Nanobody mutations against rare lipoprotein A

The target is rare lipoprotein A from Enterobacterales: MSAPAAAASGRFVVQVGAVSDQTRAQQYQQRLSQQFSVPGRVIQNGAVWRIQLGPFASKAEASALQQRLQTEAQLQSFIASAQ

The starting nanobody, numbered sequentially rather than by an antibody scheme: DVQLQASGGGSVQAGGSLRLSCVASQNVFDYFNDGWYRQVPGSQRERVALIIDDRTDYAGSVEGRFTISRDNAKNSIYLQMNNLKPEDSAVYYCRAFDLGSYWGQGTQVTVSS

Predicted complex (target, then binder):
């Protein structure tokens, strides 16, 4: 199912990791979003803040970013549901 | 300055086990690509095992044999290496990923057939 055009929310995010400090999570998310020209967010999960990039409408778009993160920033990541 | 000290390397016969330790002088380990890399002379460092949020990410060549773990109280990460093979011989480096990377000095693992 494709994302609604008006909502443009996408079903996939690229999760780069989590850190125990919210301010550092936000700084990292903002830095990565600027470097890779993608939106991102920080979501609290218990005592940690997850750093996510996206969302993307397709897994292929998410995978392309994942590859760029590995080659350009030496960061491994995984694709997760935006929901 | 943050210092990472890797230890636990040594010589072992194929099929053996080793446990590597990496202690940081400050609390810099988190869940943001912290982990272990290895390097054979003349090659680039390669990923071995990383902690990413609530998951662990392993290189395919070590999956099922190596296990990364973390002890926050000791500012440490570990790599349990089981069923070692000669191709696992390398210098193993720990890394704490932060806004800048911190690397340990490495510990040699030598696996003889």
């Amino acid at each position: 199912m494709s994302a609604p055009a008006a909502a443009a929310s996408g079903r996939f995010v690229v999760q780069v990791g989590a850190v125990s400090d919210q301010t550092r999570a936000q700084q990292y998310q903002q830095r990565l979003s600027q470097q890779f020209s993608v939106p991102g967010r920080v979501i609290q999960n218990g005592a940690v803040w997850r750093i996510q990039l996206g969302p993307f409408a397709s897994k292929a778009e998410a995978s392309a970013l994942q590859q760029r993160l590995q080659t350009e920033a030496q960061l491994q990541s995984f694709i997760a549901s935006a929901q | 300055d943050v210092q990472l000290q890797a230890s636990g390397g040594g010589s072992v016969q194929a099929g053996g086990s080793l446990r590597l330790s990496c202690v940081a002088s400050q609390n810099v380990f988190d869940y943001f690509n912290d982990g272990w890399y290895r390097q054979v002379p003349g090659s680039q460092r390669e990923r071995v095992a990383l902690i990413i949020d609530d998951r662990t990410d392993y290189a395919g060549s070590v999956e099922g044999r190596f296990t990364i773990s973390r002890d926050n109280a000791k500012n440490s990460i570990y790599l349990q290496m089981n069923n070692l093979k000669p191709e696992d011989s390398a210098v193993y480096y720990c890394r704490a990923f932060d806004l800048g990377s911190y690397w340990g000095q490495g510990t040699q693992v030598t696996v003889s057939s």

All structures and binding outcomes here are computed, and none has been checked by experiment.

Round 1 is F32Y, in the binder's CDR1, and the computed result is weaker binding. F32 sits in a largely nonpolar pocket formed by target V16, G17, V19, Y28, I51 and L75. Tyrosine gains a backbone hydrogen bond with target A18 but loses V16 and L75, and the binder's F97 and D98 let go of target Y28. The pocket probably accommodates the extra hydroxyl poorly.

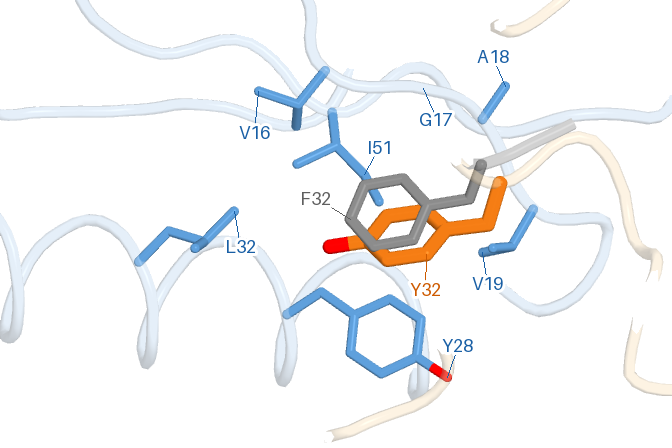
F32Y near target V16, A18, V19, Y28 and I51, with the old side chain gray, the new one orange and target residues blue. Only one of the repeated predictions is pictured each time, with dashes for its possible hydrogen bonds; the text counts only contacts that most of the models share.

Round 2 tries F32L+F97G, and the predicted association is disfavored relative to the starting design. Leucine no longer reaches target V16, I51 or L75, while glycine in CDR3 only grazes target Y28 and L75, where the F97 ring lay. Both mutations remove nonpolar bulk, a plausible cause, though their effects cannot be separated.

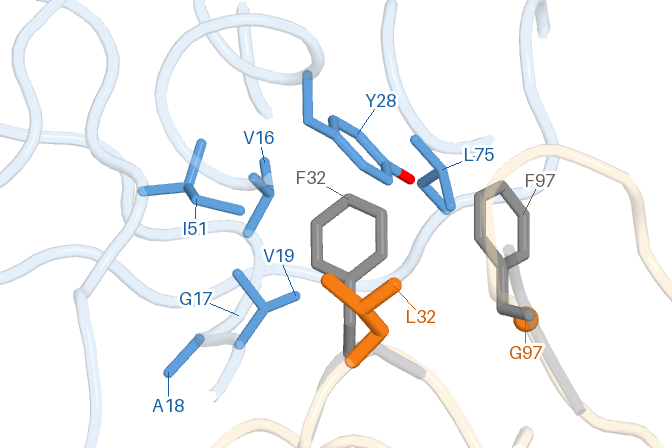
F32L+F97G with target V16, V19, Y28, I51 and L75.

Under R55Y, in round 3, modelled binding is better. This CDR2 position rests against target F78 before and after, and an aromatic ring may suit that phenylalanine better than a flexible, charged arginine. Binder I52 also picks up target S77, although CDR3 loses its backbone hydrogen bonding to target Y28. The R55Y variant becomes the current lead.

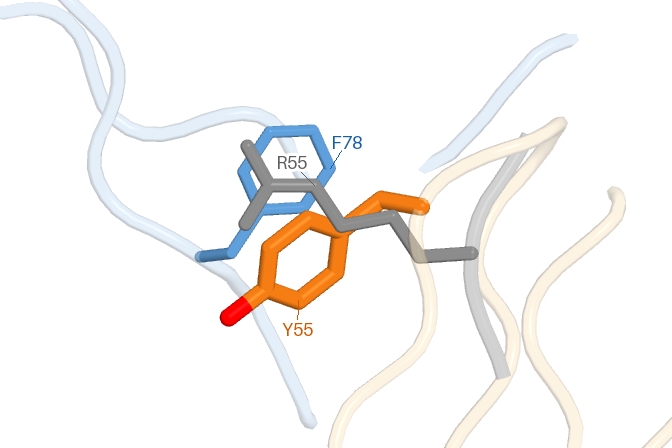
R55Y beside target F78.

Round 4 tries I52N, and binding drops sharply, per the model. In the current lead, I52 lies against target Q76, S77 and F78. With asparagine, the binder cannot be placed reliably, so there are no new contacts to read. A polar amide is presumably a poor substitute for hydrocarbon beside that phenylalanine.

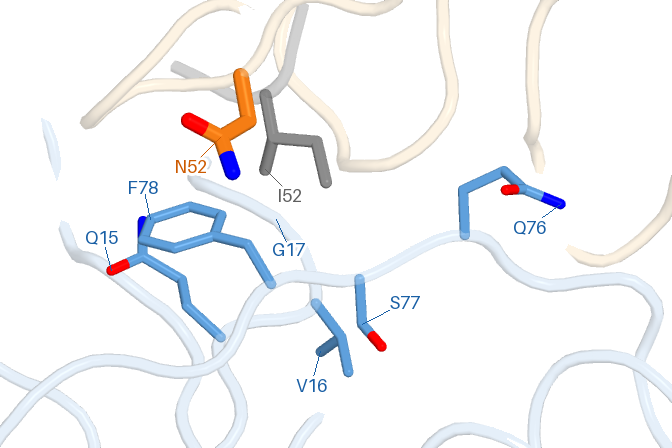
I52N laid onto the earlier design's pose, near target Q76, S77 and F78.

Computed for Y31F+L99E in round 5: tighter binding. Y31 offers only a backbone hydrogen bond with target A18. F31 keeps it and settles against target G17, V19, Y28 and I51, the pocket that binder F32 fills in the starting design. E99 lies on target Y28 as leucine did, and adds salt bridges to target R24 and R31.

Meanwhile, binder D30 loses its salt bridge to target R24, and binder F32 its backbone bond to target A18. Burying a ring with no hydroxyl and placing an acid near arginines both make chemical sense, but neither can be credited alone. Both mutations carry forward.

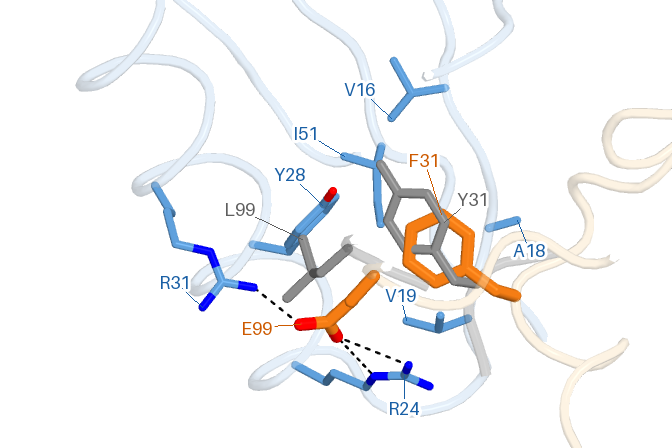
Y31F+L99E with target A18, V19, R24, Y28, R31 and I51.

For the binder carrying D98N, in round 6, the predicted association is favored over the current lead. A salt bridge to target R24 becomes a hydrogen bond, and binder D53 loses touch with target A18, so the contacts do not explain the gain. Possibly, with binder E99 already pairing with that arginine, a neutral neighbor avoids crowding negative charges. N98 is kept.

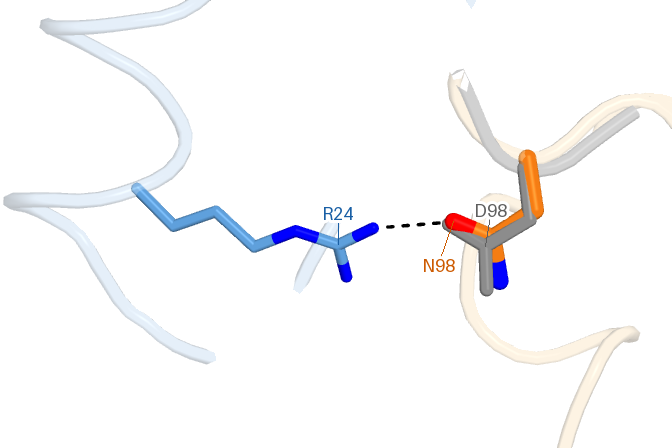
D98N beside target R24.

Under F32R, in round 7, binding is predicted to be better. By now F32 lies outside the pocket, against target A18 and V48, and arginine preserves those contacts, probably with its hydrocarbon stem. The benefit may be indirect: binder D30 regains its salt bridge to target R24, binder F31 reaches target V16, and binder D53 returns to target A18. R32 joins the current lead.

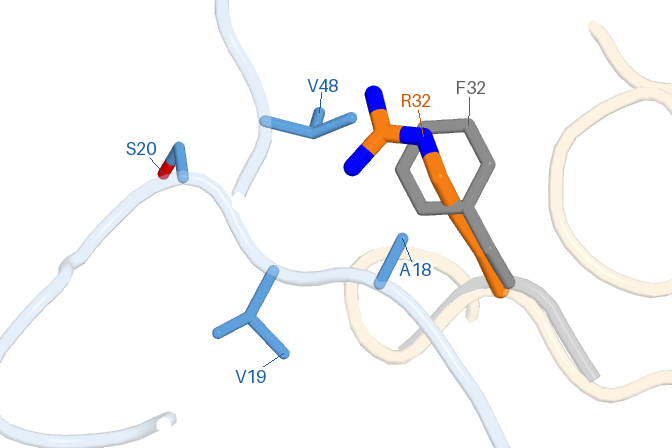
F32R with target A18, V19, S20 and V48.

Round 8 tries F97L, and modelled binding falls steeply. Leucine still touches target L75, as phenylalanine does, and the only contact lost is between binder F31 and target V16. That hardly accounts for so large a drop, though the bigger ring may help support the neighboring loop.

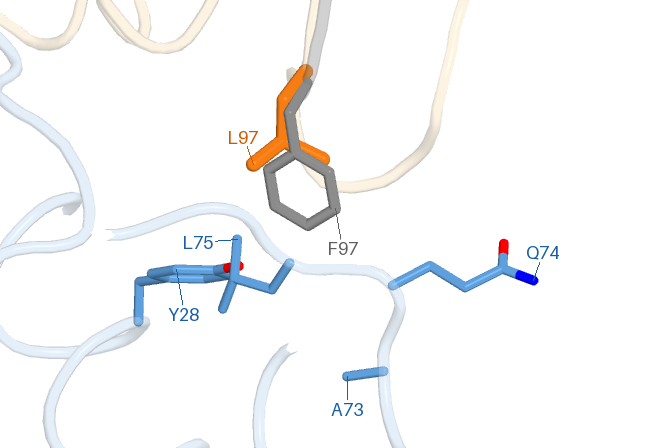
F97L with target Y28, A73, Q74 and L75.

In round 9, N33A gives much weaker computed binding. N33 hydrogen bonds to the target backbone at V16 and Q76, which a methyl group cannot do. Alanine makes no lasting contact, the binder shifts position, and its F31 loses target V16. This suggests that the asparagine anchors CDR1 in place.

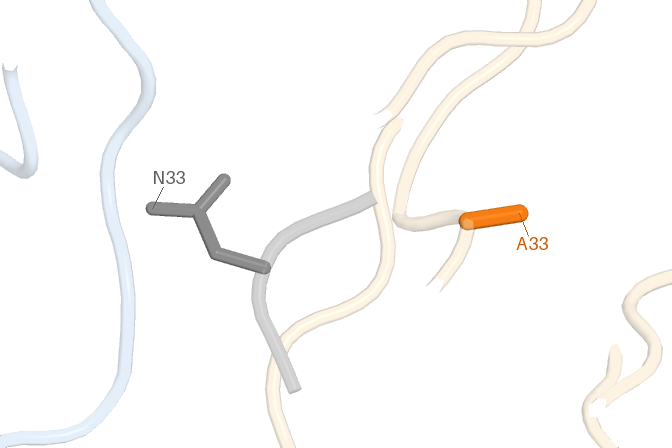
N33A, with the old binder laid onto the new pose and no target residue close enough to draw.

With I52L, in round 10, the modelled association is less favorable than the current lead's. Leucine keeps isoleucine's contacts with target S77 and F78 and extends to target Q15, V16 and G17, while binder F31 loses target V16. The differently branched side chain may intrude on the packing around the pocket. Touching more residues does not guarantee a better fit.

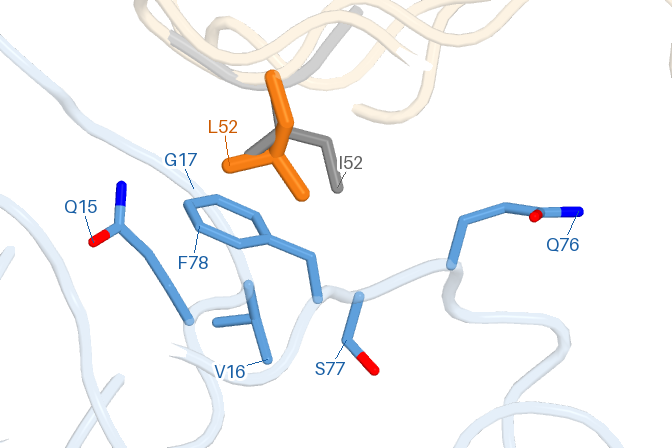
I52L with target Q15, V16, G17, S77 and F78.

Under L50M+Y55I, in round 11, predicted binding is far worse. Position 50 still meets target Q76, and position 55 still meets target F78. Binder I52 and F97 even gain target Q76 and Y28, respectively, so the contacts leave the result unexplained. Losing the aromatic ring is a reasonable suspect, but methionine could contribute too.

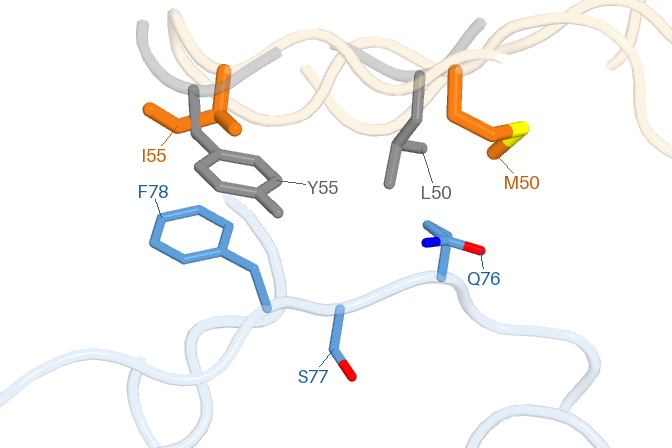
L50M+Y55I with target Q76, S77 and F78.

Round 12 tries D30G, and binding plunges, according to the model. Glycine removes the carboxylate that pairs with target R24, and no dependable arrangement of the complex emerges. Besides the missing charge, glycine's flexibility may loosen the loop that presents binder F31.

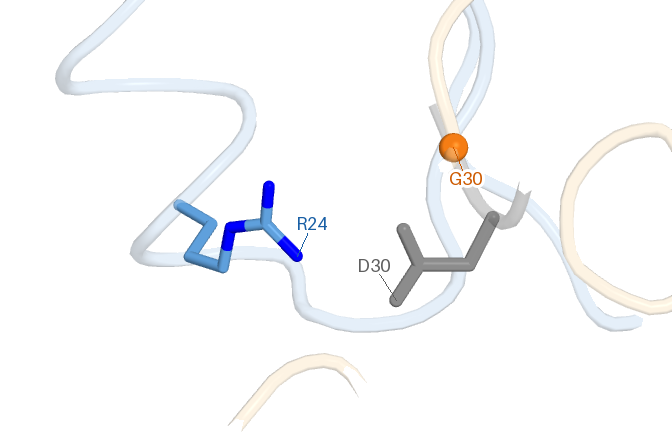
D30G beside target R24.

Computed for N33E in round 13: far weaker binding, with the binder's placement left uncertain. Glutamate is longer than asparagine, carries a charge and has no side-chain hydrogen bond donor. It probably cannot reproduce the amide's bonds to the target backbone at V16 and Q76.

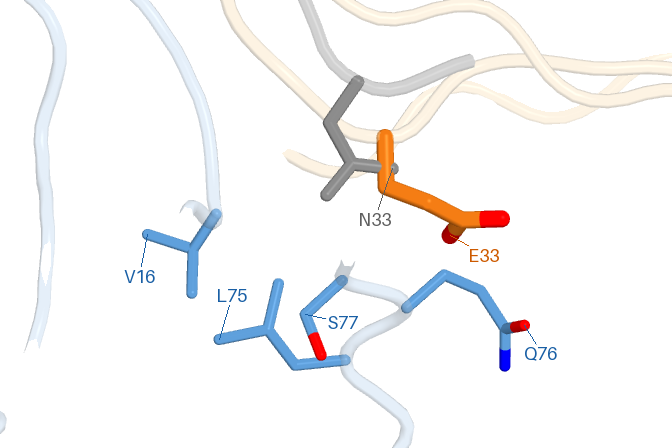
N33E laid onto the earlier design's pose, near target V16, L75, Q76 and S77.

For the binder carrying F31W+R95S, in round 14, the predicted association is strongly disfavored. In the current lead, F31 fills the pocket and R95 hydrogen bonds to the backbone of target Q74, whereas the variant yields no trustworthy structure of the complex. Tryptophan may be too bulky, serine too short, or both.

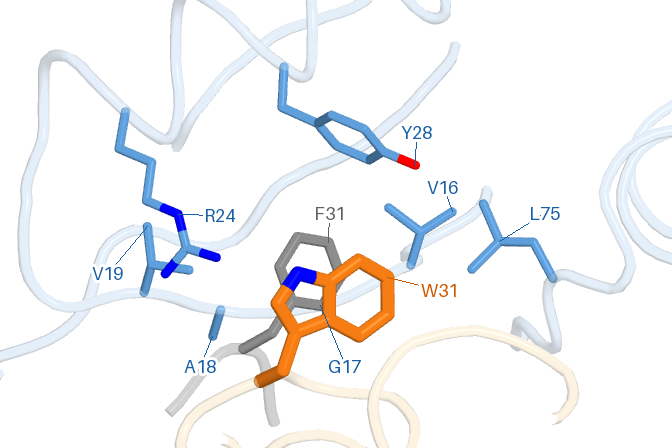
F31W laid onto the earlier design's pose, near target V16, A18, V19, Y28 and L75.

Under L50A, in round 15, modelled binding is essentially unaffected. Alanine scarcely reaches target Q76, where leucine rests, but binder N33, D34 and I52 all form new contacts with that glutamine. These may offset both the smaller side chain and binder R32's loss of target V48. The current lead retains L50.

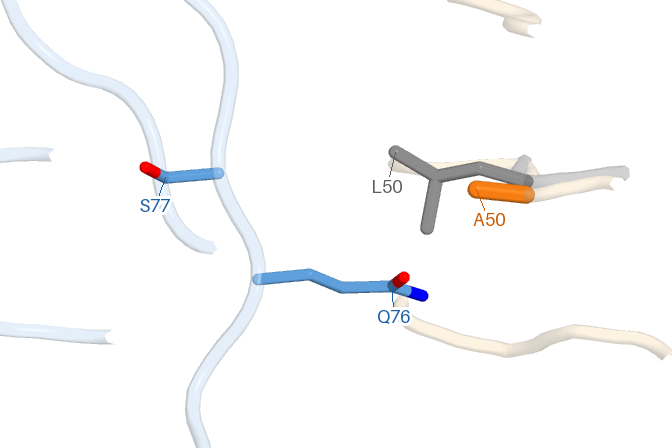
L50A with target Q76 and S77.

Round 16 tries D30L, and predicted binding drops. Leucine gives up the salt bridge and only brushes target A18, V19 and R24. Binder N98 and E99 lose their bonds to target R24 as well, which suggests that the aspartate helps hold this arginine where CDR3 can reach it.

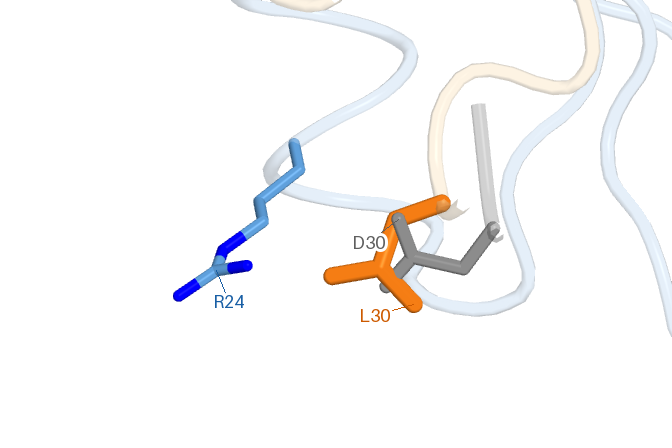
D30L beside target R24.

In round 17, the computed result for R95V is much weaker binding. Valine cannot replace arginine's hydrogen bond to the backbone of target Q74 and finds no stable contact of its own. Binder F97 also comes off target L75, and binder F31 off target V16, so the arginine appears to support the packing around it.

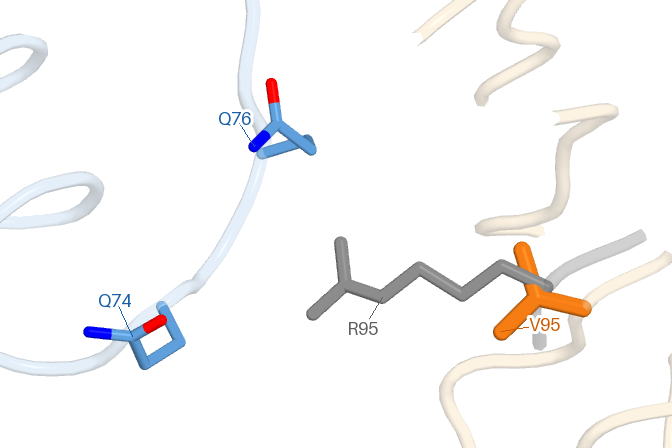
R95V with target Q74 and Q76.

With F31M, in round 18, the predicted association is about on par with the current lead. Methionine keeps the backbone bond with target A18 and lies against target V19 and Y28, but misses V16, G17 and I51. New contacts from binder I52, D53 and F97 to target Q76, Q15 and Y28, respectively, may compensate. F31 stays.

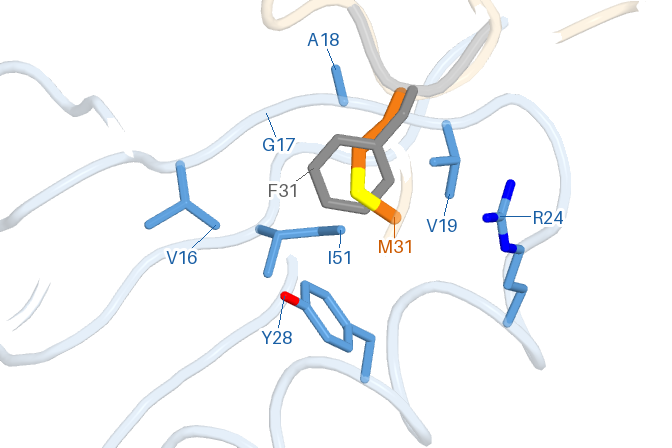
F31M with target V16, G17, A18, V19, Y28 and I51.

Under R32E, in round 19, binding is expected to be far worse. Glutamate keeps the contact with target A18 but loses V48. Since neutral phenylalanine is workable here, the negative charge may be the trouble, perhaps through repulsion from the binder's own D30, D53 or D54.

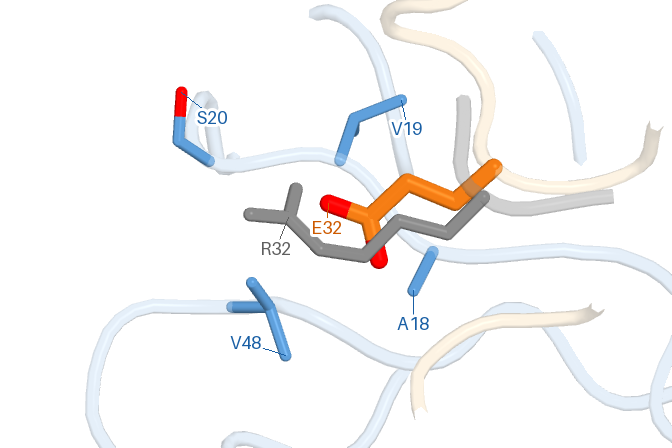
R32E with target A18, V19, S20 and V48.

The best design overall carries Y31F+F32R+R55Y+D98N+L99E and is predicted to bind far better than the start, with a confidently modelled interface: DVQLQASGGGSVQAGGSLRLSCVASQNVFDFRNDGWYRQVPGSQRERVALIIDDYTDYAGSVEGRFTISRDNAKNSIYLQMNNLKPEDSAVYYCRAFNEGSYWGQGTQVTVSS

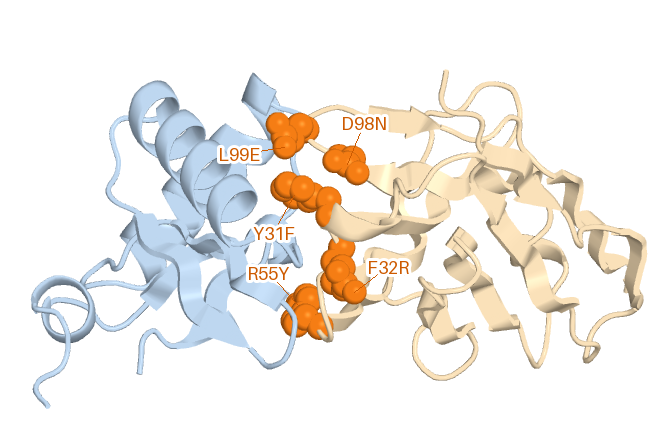
The final complex, with the target pale blue, the binder pale orange and the side chains that differ from the start as orange spheres.

Against this target, the predictions favor a nonpolar side chain at binder position 31, filling the pocket of target V16, G17, V19, Y28 and I51 while its backbone bonds with A18. Phenylalanine fits, and methionine does about as well. With that pocket filled, binder position 32 does best with arginine and poorly with glutamate. Binder N33 and R95 appear to be anchors on the target backbone, and every variant replacing either is predicted to bind far worse.

Facing the target's R24 and R31, the predictions favor acids at binder positions 30 and 99, with neutral asparagine at 98, although E99 arrives together with F31 and is never tested alone. Binder D53 and D54 pair with target R50, but no round tests their importance.

For the remaining packing, the predictions favor binder I52 and Y55 against target F78, and binder F97 against target L75, while binder position 50 tolerates alanine. They argue against glycine or leucine at binder position 30, asparagine at 52, and even the seemingly conservative swap to leucine at 52 or 97.